Interviewer: The starting design is an 81-residue minibinder: GLDAAIYFNPDGGGELYFSNNLEFLKRLVKKMKLTEEQKKAFKIDENSALINMTKILKDEDFLKQYKKAAKEVEKEIKAEQ

Its target is the cell shape determination protein CcmA from Bacteria division WOR-3, possibly one domain of it: MNKDDKIDSVIGKSTTIHGDVKVNGSIKVDGKVEGNVTSKESALIGKESTVKGNISCRSAVVGGKVQGNINAQDVIEFQSGAEMYGDVVCKGLIVEKGVFFEGNCRMSQETKESNK

Computed backbone of the complex, before any changes:
């Protein structure tokens, strides 16, 4: 990250957050979040982390467990060992071997409008 | 473009890549012989794709066809450049 970026948030392994998290930059979750995560850039969900809630971001890299929906403006990547329970919306999807995914993926070339 | 359509990572073991590049997906589907159930799980519209990930990631026949078709489409696109 450049030094001119807003301070990115890192949620450590021993941390549990009850509530919503909003950041202007990228966020890395290595702990647990029970609530929604909103980032204007990247959301990185570590291999031992859990998010119970919805994630809204530009791009995501998921190595841990997500229970909820992910709405990304660009690409979502699921790394080996990730567990996804819910639906995702994105422009591109990368799924490694060993990913558990229960839900649907919707991919679109156009920005989603409110009535869709 | 084509840069997000297929990415094979031999060291990382990526098995399946989906892209919103509809031209790539249209070529891909033409090389596959999908059952009616598979077509219901892998729907391609004019501007979007709707994919039942629960079923697709467990469908060995679909994944086999997908990998073969994706490699062939990638080769065709590169040959046209």
């Amino acid at each position: 990250m450049n030094k001119d970026d807003k301070i990115d948030s890192v949620i450590g392994k021993s941390t549990t957050i009850h509530g919503d998290v909003k950041v202007n930059g990228s966020i890395k979750v290595d702990g647990k979040v029970e609530g929604n995560v909103t980032s204007k850039e990247s959301a990185l969900i570590g291999k031992e982390s859990t998010v119970k809630g919805n994630i809204s971001c530009r791009s995501a890299v998921v190595g841990g467990k997500v229970q909820g929906n992910i709405n990304a403006q660009d690409v979502i990547e699921f790394q080996s060992g990730a567990e996804m329970y819910g639906d995702v919306v994105c422009k591109g999807l990368i799924v490694e071997k060993g990913v558990f995914f229960e839900g649907n993926c919707r991919m679109s070339q156009e920005t989603k409008e409110s009535n869709k | 473009g084509l840069d997000a359509a297929i990415y094979f990572n031999p060291d990382g073991g990526g098995e399946l890549y989906f892209s919103n590049n509809l031209e790539f997906l249209k070529r891909l589907v033409k090389k596959m012989k999908l059952t009616e159930e598979q077509k219901k799980a892998f729907k391609i519209d004019e501007n979007s794709a709707l994919i039942n990930m629960t079923k697709i990631l467990k469908d060995e026949d679909f994944l086999k066809q997908y990998k073969k078709a994706a490699k062939e489409v990638e080769k065709e696109i590169k040959a046209e450049q």

How does the binder sit?

Designer: All structures and binding effects here are computed, and none is measured. The binder pairs backbones with two target segments: its Leu16 and Phe18 hydrogen-bond to target Val95 and Leu93, and its Asn47, Ala49 and Ile51 to target Gln109, Met107 and Cys105. Binder Met53 and Leu57, on a helix, cover a hydrophobic patch around target Phe101. Substitutions are always in the binder, and each round is compared with the parent sequence, the best so far.

Interviewer: Round one changes leucines 22 and 57 to alanine. What happens?

Designer: Leu22 rests against target Gln109, and Leu57 against Val95 and Phe101. Predicted binding is reduced, with no reliable placement of the binder. Alanine may leave those surfaces poorly covered.

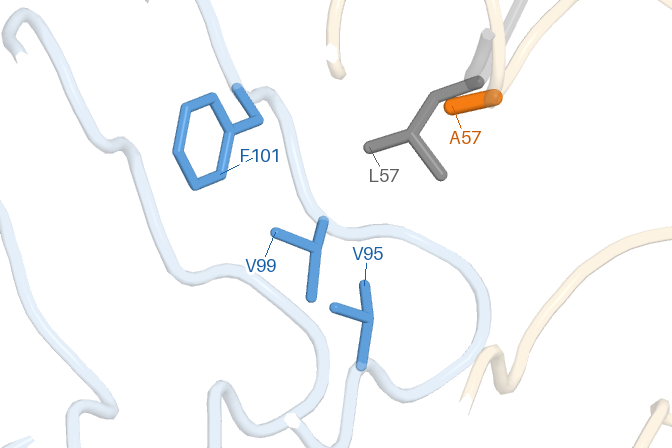
Leucine 57 to alanine, with the old side chain gray, the new one orange, and target Val95, Val99 and Phe101 blue. Only one of the repeated predictions is pictured each time, with dashes for its possible hydrogen bonds; a bond that most other predictions lack is treated as absent in the text.

Interviewer: And serine 19 to threonine, with isoleucine 51 to histidine?

Designer: Both lie in strands: Ser19 grazes target Lys91 and Met107, while Ile51 pairs with Cys105. The calculation disfavors the variant. Polar histidine may suit that hydrophobic neighborhood poorly.

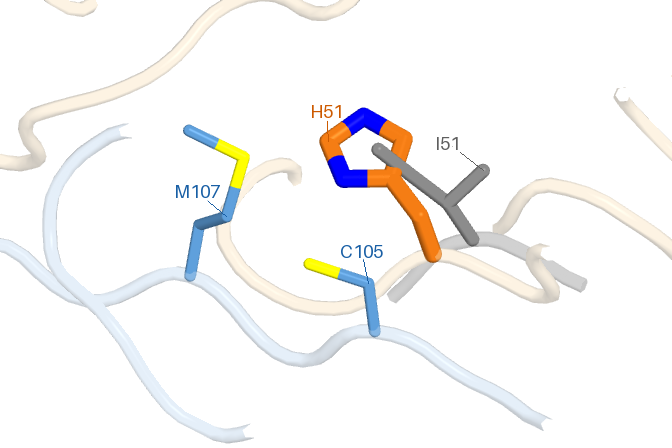
Isoleucine 51 to histidine, overlaid on the parent pose near target Cys105 and Met107.

Interviewer: What about serine 19 to glutamine and isoleucine 51 to valine?

Designer: The same contacts are at stake, and this underperforms in silico. Valine suits strands but offers less hydrophobic surface, though glutamine could equally be responsible.

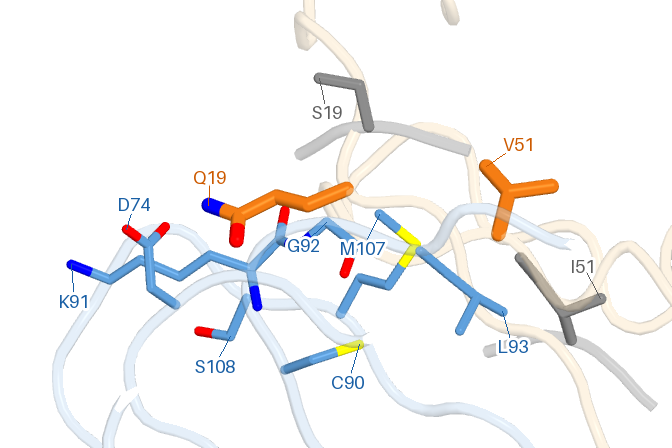
Serine 19 to glutamine and isoleucine 51 to valine, overlaid near target Lys91, Leu93 and Met107.

Interviewer: Leucine 16 to threonine and methionine 53 to tryptophan?

Designer: Leu16, in a loop, bonds to target Val95; Met53 nestles among Leu93, Phe101, Asn104 and Cys105. The variant is predicted to bind more weakly. A rigid indole may not fit where flexible methionine does.

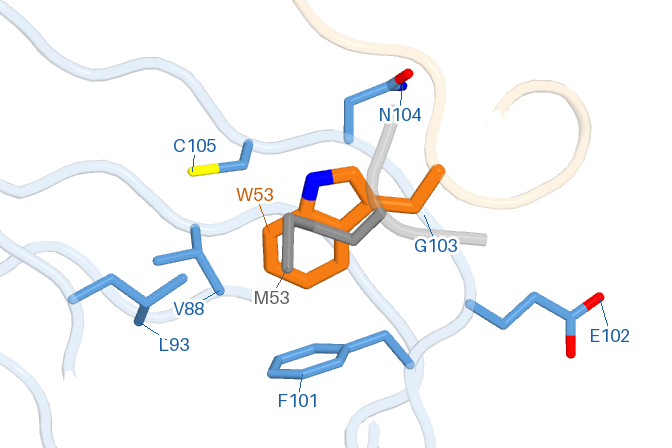
Methionine 53 to tryptophan, near target Leu93, Phe101 and Cys105.

Interviewer: How do leucine 50 to glutamate and isoleucine 51 to aspartate fare?

Designer: Leu50 lies against target Arg106, beside Ile51's bond to Cys105. Predicted binding is reduced. Glutamate could attract the arginine, but aspartate is a poor strand former and may disrupt the pairing.

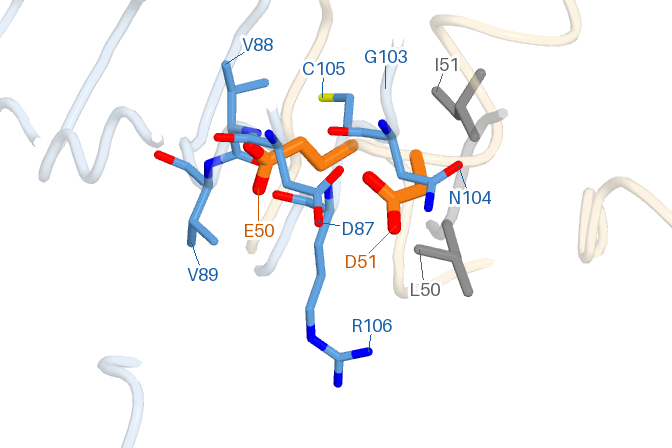
Leucine 50 to glutamate and isoleucine 51 to aspartate, overlaid near target Cys105 and Arg106.

Interviewer: Round six changes glutamate 15 to glutamine, asparagine 47 to serine and alanine 49 to serine.

Designer: Glu15 skims target Val95 and Glu96; the others bond to Gln109 and Met107. By the model, this is less likely to bind. Serine could make the same backbone bonds, so the contacts don't explain it.

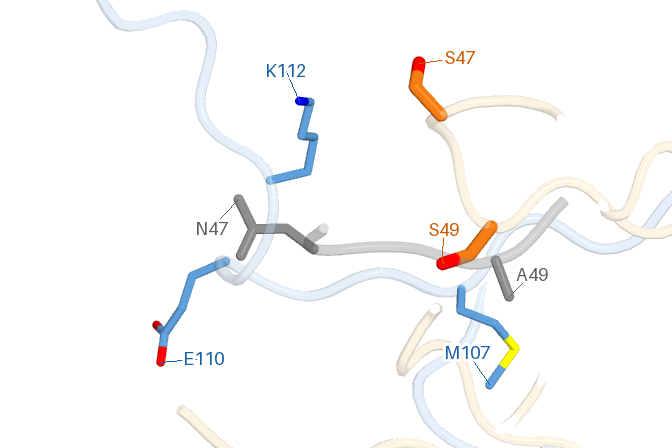
Asparagine 47 and alanine 49 to serine, near target Met107, Glu110 and Lys112.

Interviewer: Asparagine 21 to serine, with methionine 53 to phenylalanine?

Designer: Asn21, in a loop, brushes target Gln109, and Met53 occupies the hydrophobic patch. The pair underperforms in silico. Phenylalanine is hydrophobic too, so shape may matter.

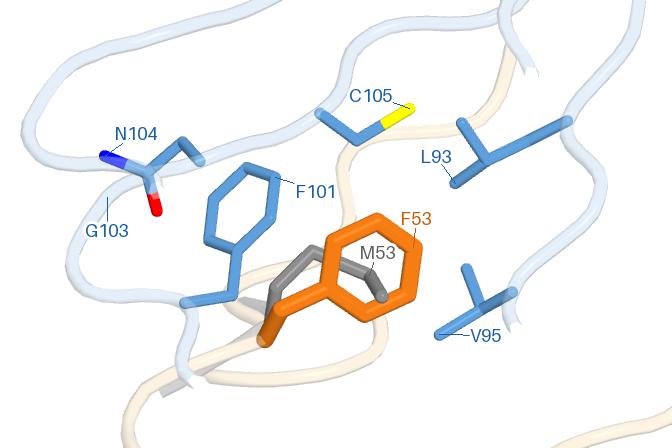
Methionine 53 to phenylalanine, near target Leu93 and Phe101.

Interviewer: What of leucine 50 to proline and asparagine 52 to arginine?

Designer: Leu50 contacts target Arg106, while Asn52 lightly meets Gly103 and Asn104. The calculation disfavors this. Proline restricts the backbone and probably distorts the pairing strand.

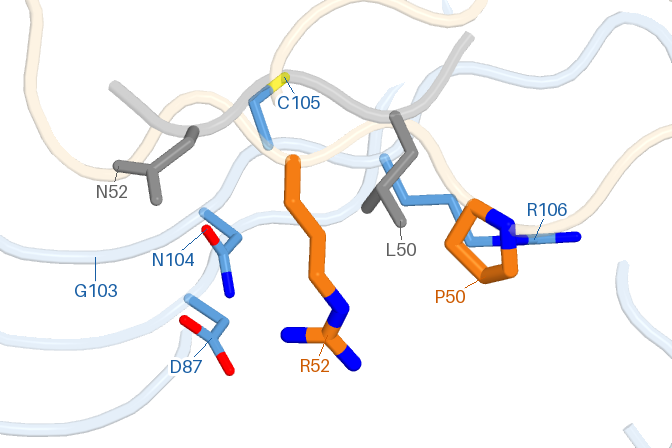
Leucine 50 to proline and asparagine 52 to arginine, overlaid near target Asn104 and Arg106.

Interviewer: Asparagine 21 to glutamine and threonine 54 to tyrosine?

Designer: Asn21 grazes target Gln109; helical Thr54 leans on Glu102 and hydrogen-bonds to Gly103. Weaker binding is predicted. Tyrosine probably cannot reproduce threonine's short side-chain bond to the target backbone.

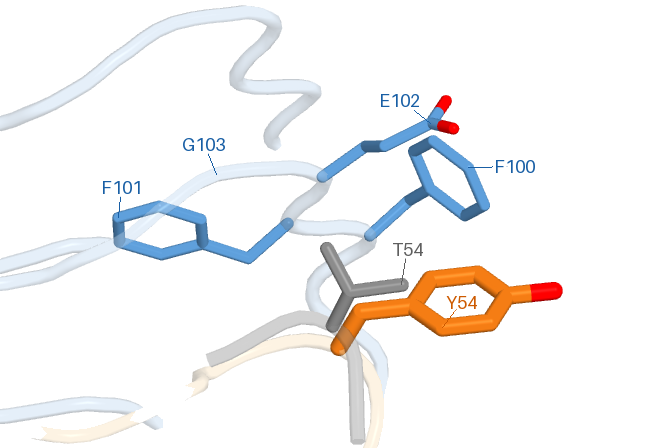
Threonine 54 to tyrosine, near target Glu102 and Gly103.

Interviewer: Round ten changes leucine 50 to valine and methionine 53 to glutamine.

Designer: These touch target Arg106 and the hydrophobic patch, respectively. Predicted binding is reduced. Glutamine has roughly methionine's length, but its polar amide may be costly to bury.

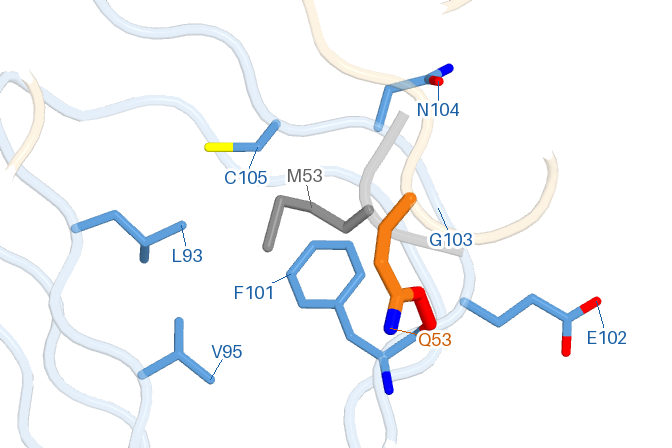
Methionine 53 to glutamine, near target Leu93, Val95 and Phe101.

Interviewer: Serine 19 to glutamate, with leucine 22 to methionine?

Designer: Ser19 brushes target Lys91 and Met107, and helical Leu22 meets Gln109. The model finds this less likely to bind. The contacts offer no clear reason.

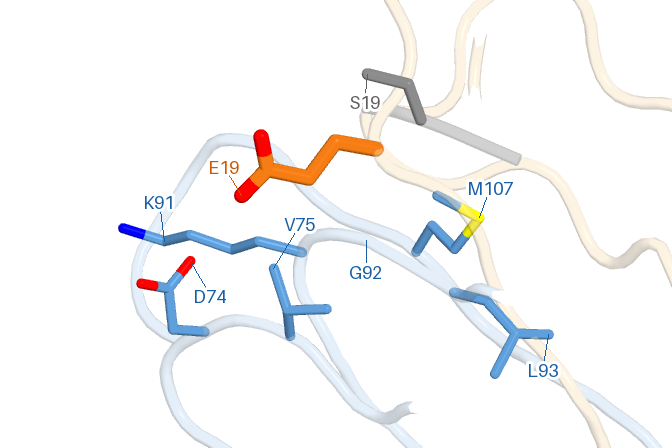
Serine 19 to glutamate, overlaid near target Asp74, Lys91 and Met107.

Interviewer: And asparagine 20 to leucine, with methionine 53 to phenylalanine?

Designer: Asn20, in a strand, contacts target Lys91 and Gln109 and bonds to Ser108's backbone; Met53 sits against the patch. This underperforms in silico. Leucine cannot make that side-chain bond, and phenylalanine may fit poorly.

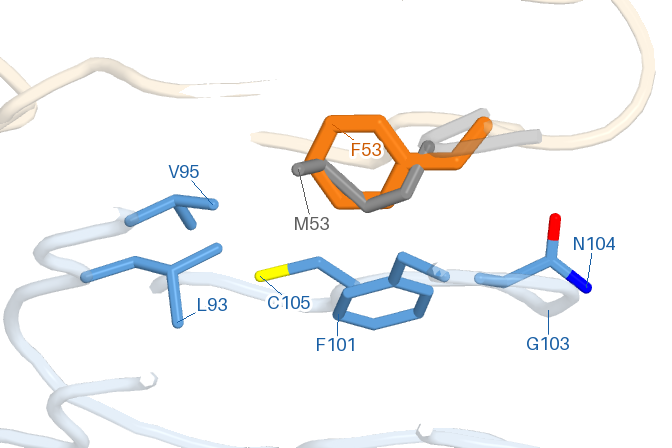
Methionine 53 to phenylalanine, beside target Phe101 and Cys105.

Interviewer: Leucine 16 to isoleucine, serine 19 to arginine and alanine 49 to arginine?

Designer: Leu16 and Ala49 pair with target Val95 and Met107, while Ser19 skims Lys91 and Met107. The calculation disfavors the combination. Arginine may crowd the space around position 49.

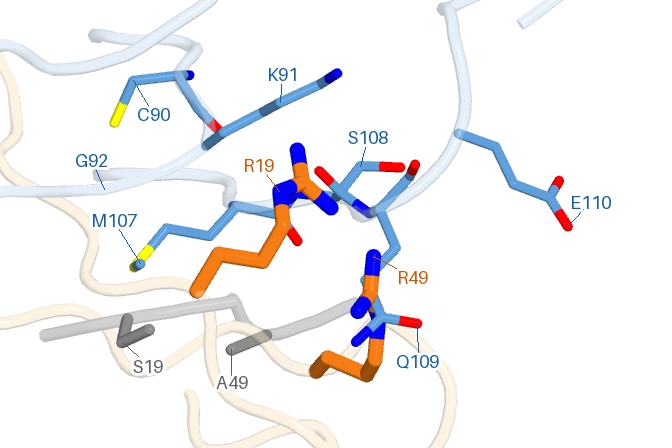
Serine 19 and alanine 49 to arginine, overlaid near target Lys91 and Met107.

Interviewer: Tyrosine 17 to glutamate and methionine 53 to phenylalanine?

Designer: Tyr17, in a strand, covers target Ile94, and Met53 the patch. Predicted binding is reduced, perhaps through poorer hydrophobic packing. Like every variant so far, it cannot be placed reliably, so these explanations are tentative. The starting design remains the parent sequence.

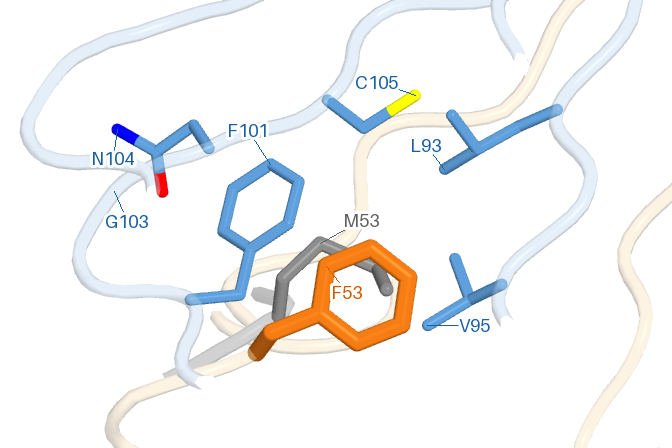
Methionine 53 to phenylalanine, among target Leu93, Val95 and Phe101.

Interviewer: Leucine 16 to aspartate and tyrosine 17 to glutamate?

Designer: Leu16 bonds to target Val95, and Tyr17 covers Ile94. Predicted binding is greatly improved, and this becomes the parent sequence. The binder shifts, neither new residue holds a steady contact, and binder Phe18 leaves target Met107. Those losses don't explain the gain.

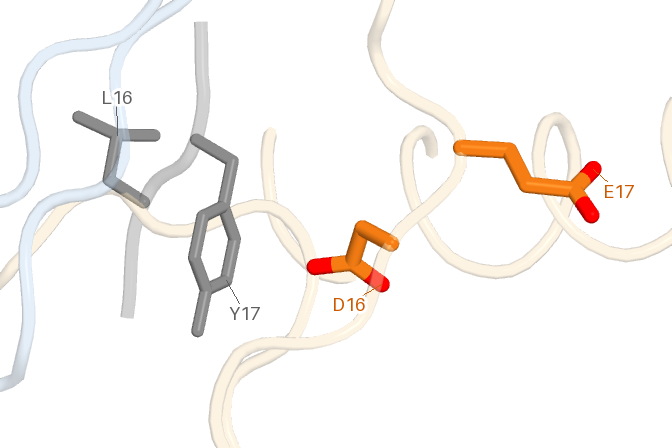
Leucine 16 to aspartate and tyrosine 17 to glutamate, with the old binder overlaid on the new pose and no target residue close enough to draw.

Interviewer: Round sixteen changes asparagine 21 to leucine, glutamate 46 to leucine and alanine 49 to tryptophan.

Designer: Asn21 now rests on target Gly92, Glu46 grazes Gln109 from a loop, and Ala49 pairs with Met107. The variant is strongly disfavored by the calculation and is dropped. It has no dependable pose; tryptophan, like arginine, may be too bulky at 49.

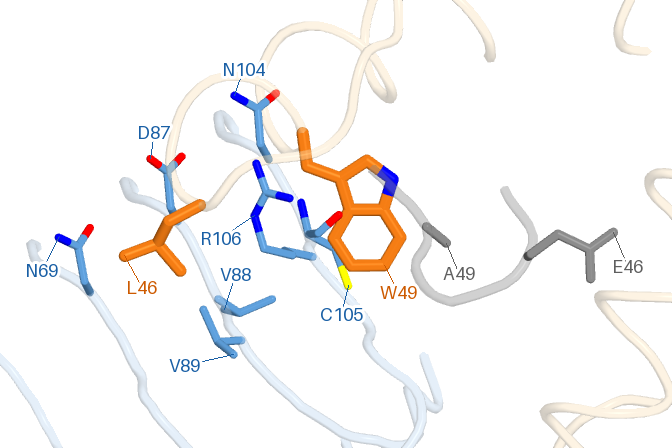
Alanine 49 to tryptophan and glutamate 46 to leucine, overlaid near target Val89, Cys105 and Arg106.

Interviewer: What about phenylalanine 18 to methionine, serine 19 to tyrosine and asparagine 20 to leucine?

Designer: In this parent, Phe18 and Ser19 lack lasting contacts, and Asn20 only brushes target Gln109. The variant is predicted to bind far more tightly and becomes the parent sequence.

The pose moves again. Met18 pairs with and rests on target Val95, Tyr19 covers Ile94, and Leu20 pairs with Leu93 while touching Met107. These are much the roles that positions 16 to 18 hold in the starting design, so the pairing has slid by two residues. Binder Asp16 gains a backbone bond to target Lys97, and binder Glu17 touches target Ile94, though near the like-charged Glu77. Renewed pairing with hydrophobic cover probably explains the gain, but no single substitution can take the credit.

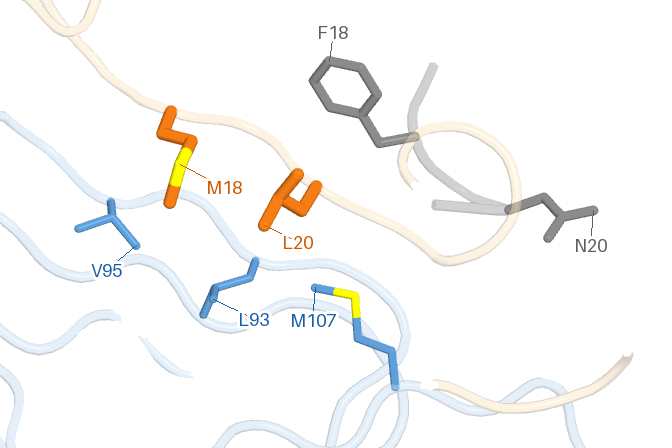
Phenylalanine 18 to methionine and asparagine 20 to leucine, with the old binder overlaid on the new pose near target Leu93, Val95 and Met107.

Interviewer: Methionine 18 to leucine, with methionine 53 to phenylalanine?

Designer: Met18 engages target Val95, and Met53 still occupies the patch. This underperforms greatly in silico, so the parent sequence stays. Its placement is uncertain; either site may need methionine's unbranched flexibility.

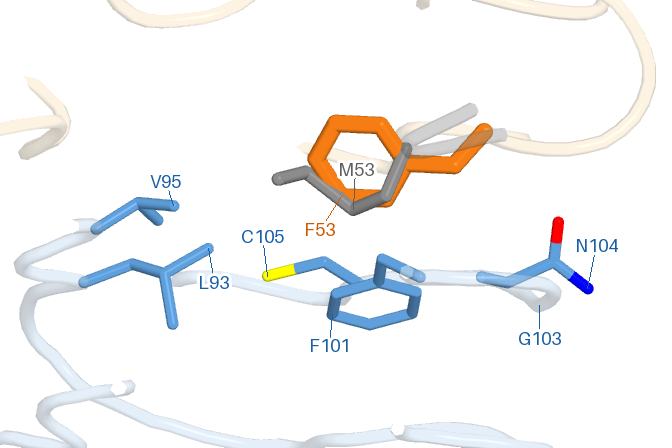
Methionine 53 to phenylalanine, near target Leu93, Phe101 and Cys105.

Interviewer: Aspartate 16 to leucine and asparagine 21 to serine?

Designer: Asp16 bonds to target Lys97's backbone; Asn21 skims Lys91, Gly92 and Met107. Predicted binding is improved, and both substitutions are kept. The new residues touch the target only lightly, but the pose shifts. Binder Glu15 gains packing, a backbone bond and a salt bridge with target Lys97. Binder Glu17 leaves target Ile94 and sheds its close like-charge approaches to Glu77 and Glu96. Better charge matching may be the reason.

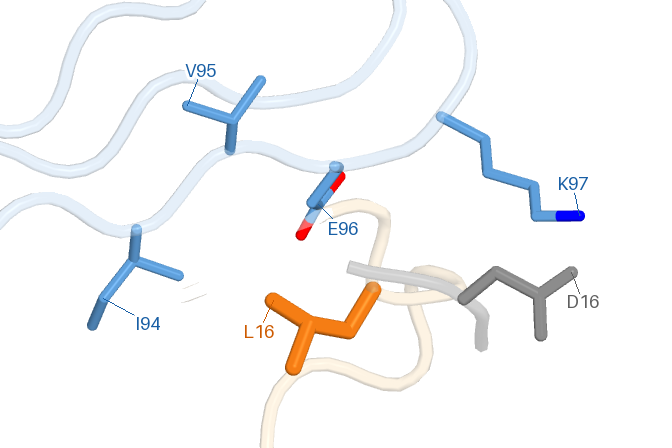
Aspartate 16 to leucine, near target Ile94, Val95, Glu96 and Lys97.

Interviewer: Which design is best overall?

Designer: The one from that last round: GLDAAIYFNPDGGGELEMYLSLEFLKRLVKKMKLTEEQKKAFKIDENSALINMTKILKDEDFLKQYKKAAKEVEKEIKAEQ

It far outperforms the start in silico, with a confidently predicted interface. It carries Glu17, Met18, Tyr19, Leu20 and Ser21, while position 16 is back to leucine.

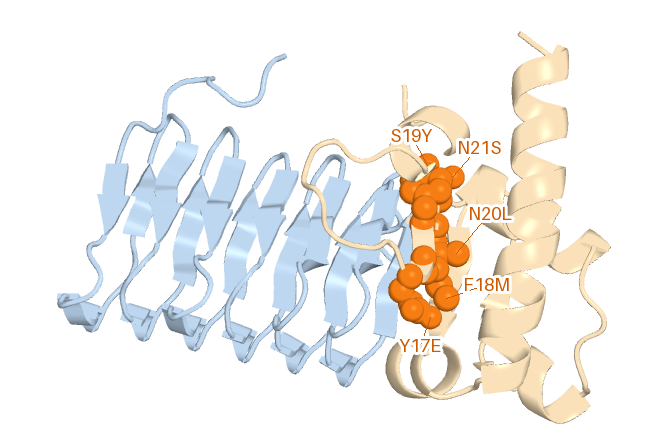
The final complex, with the target pale blue, the binder pale orange and side chains that differ from the start as orange spheres.

Interviewer: So what does this target want from a binder?

Designer: The predictions favor backbone pairing along both target segments, supported by hydrophobic side chains. On one side, binder Met18 pairs with target Val95, aromatic Tyr19 covers Ile94, and aliphatic Leu20 reaches Met107. On the other, they favor small Ala49 and hydrophobic Leu50 and Ile51 along target Cys105 to Met107. The binder's helix supplies flexible Met53 and aliphatic Leu57 for the Phe101 patch, plus Thr54's hydroxyl for target Gly103. At the edges, binder Glu15 and Lys58 form salt bridges with target Lys97 and Glu102.

They disfavor variants with aromatic or polar residues at 53, bulk at 49 or 54, proline at 50, polar residues at 51, or alanine at 22 and 57. Every round combines substitutions, so these preferences are inferred, and they depend on context: Glu17 and Leu20 each appear in both a disfavored variant and the design the predictions favor most.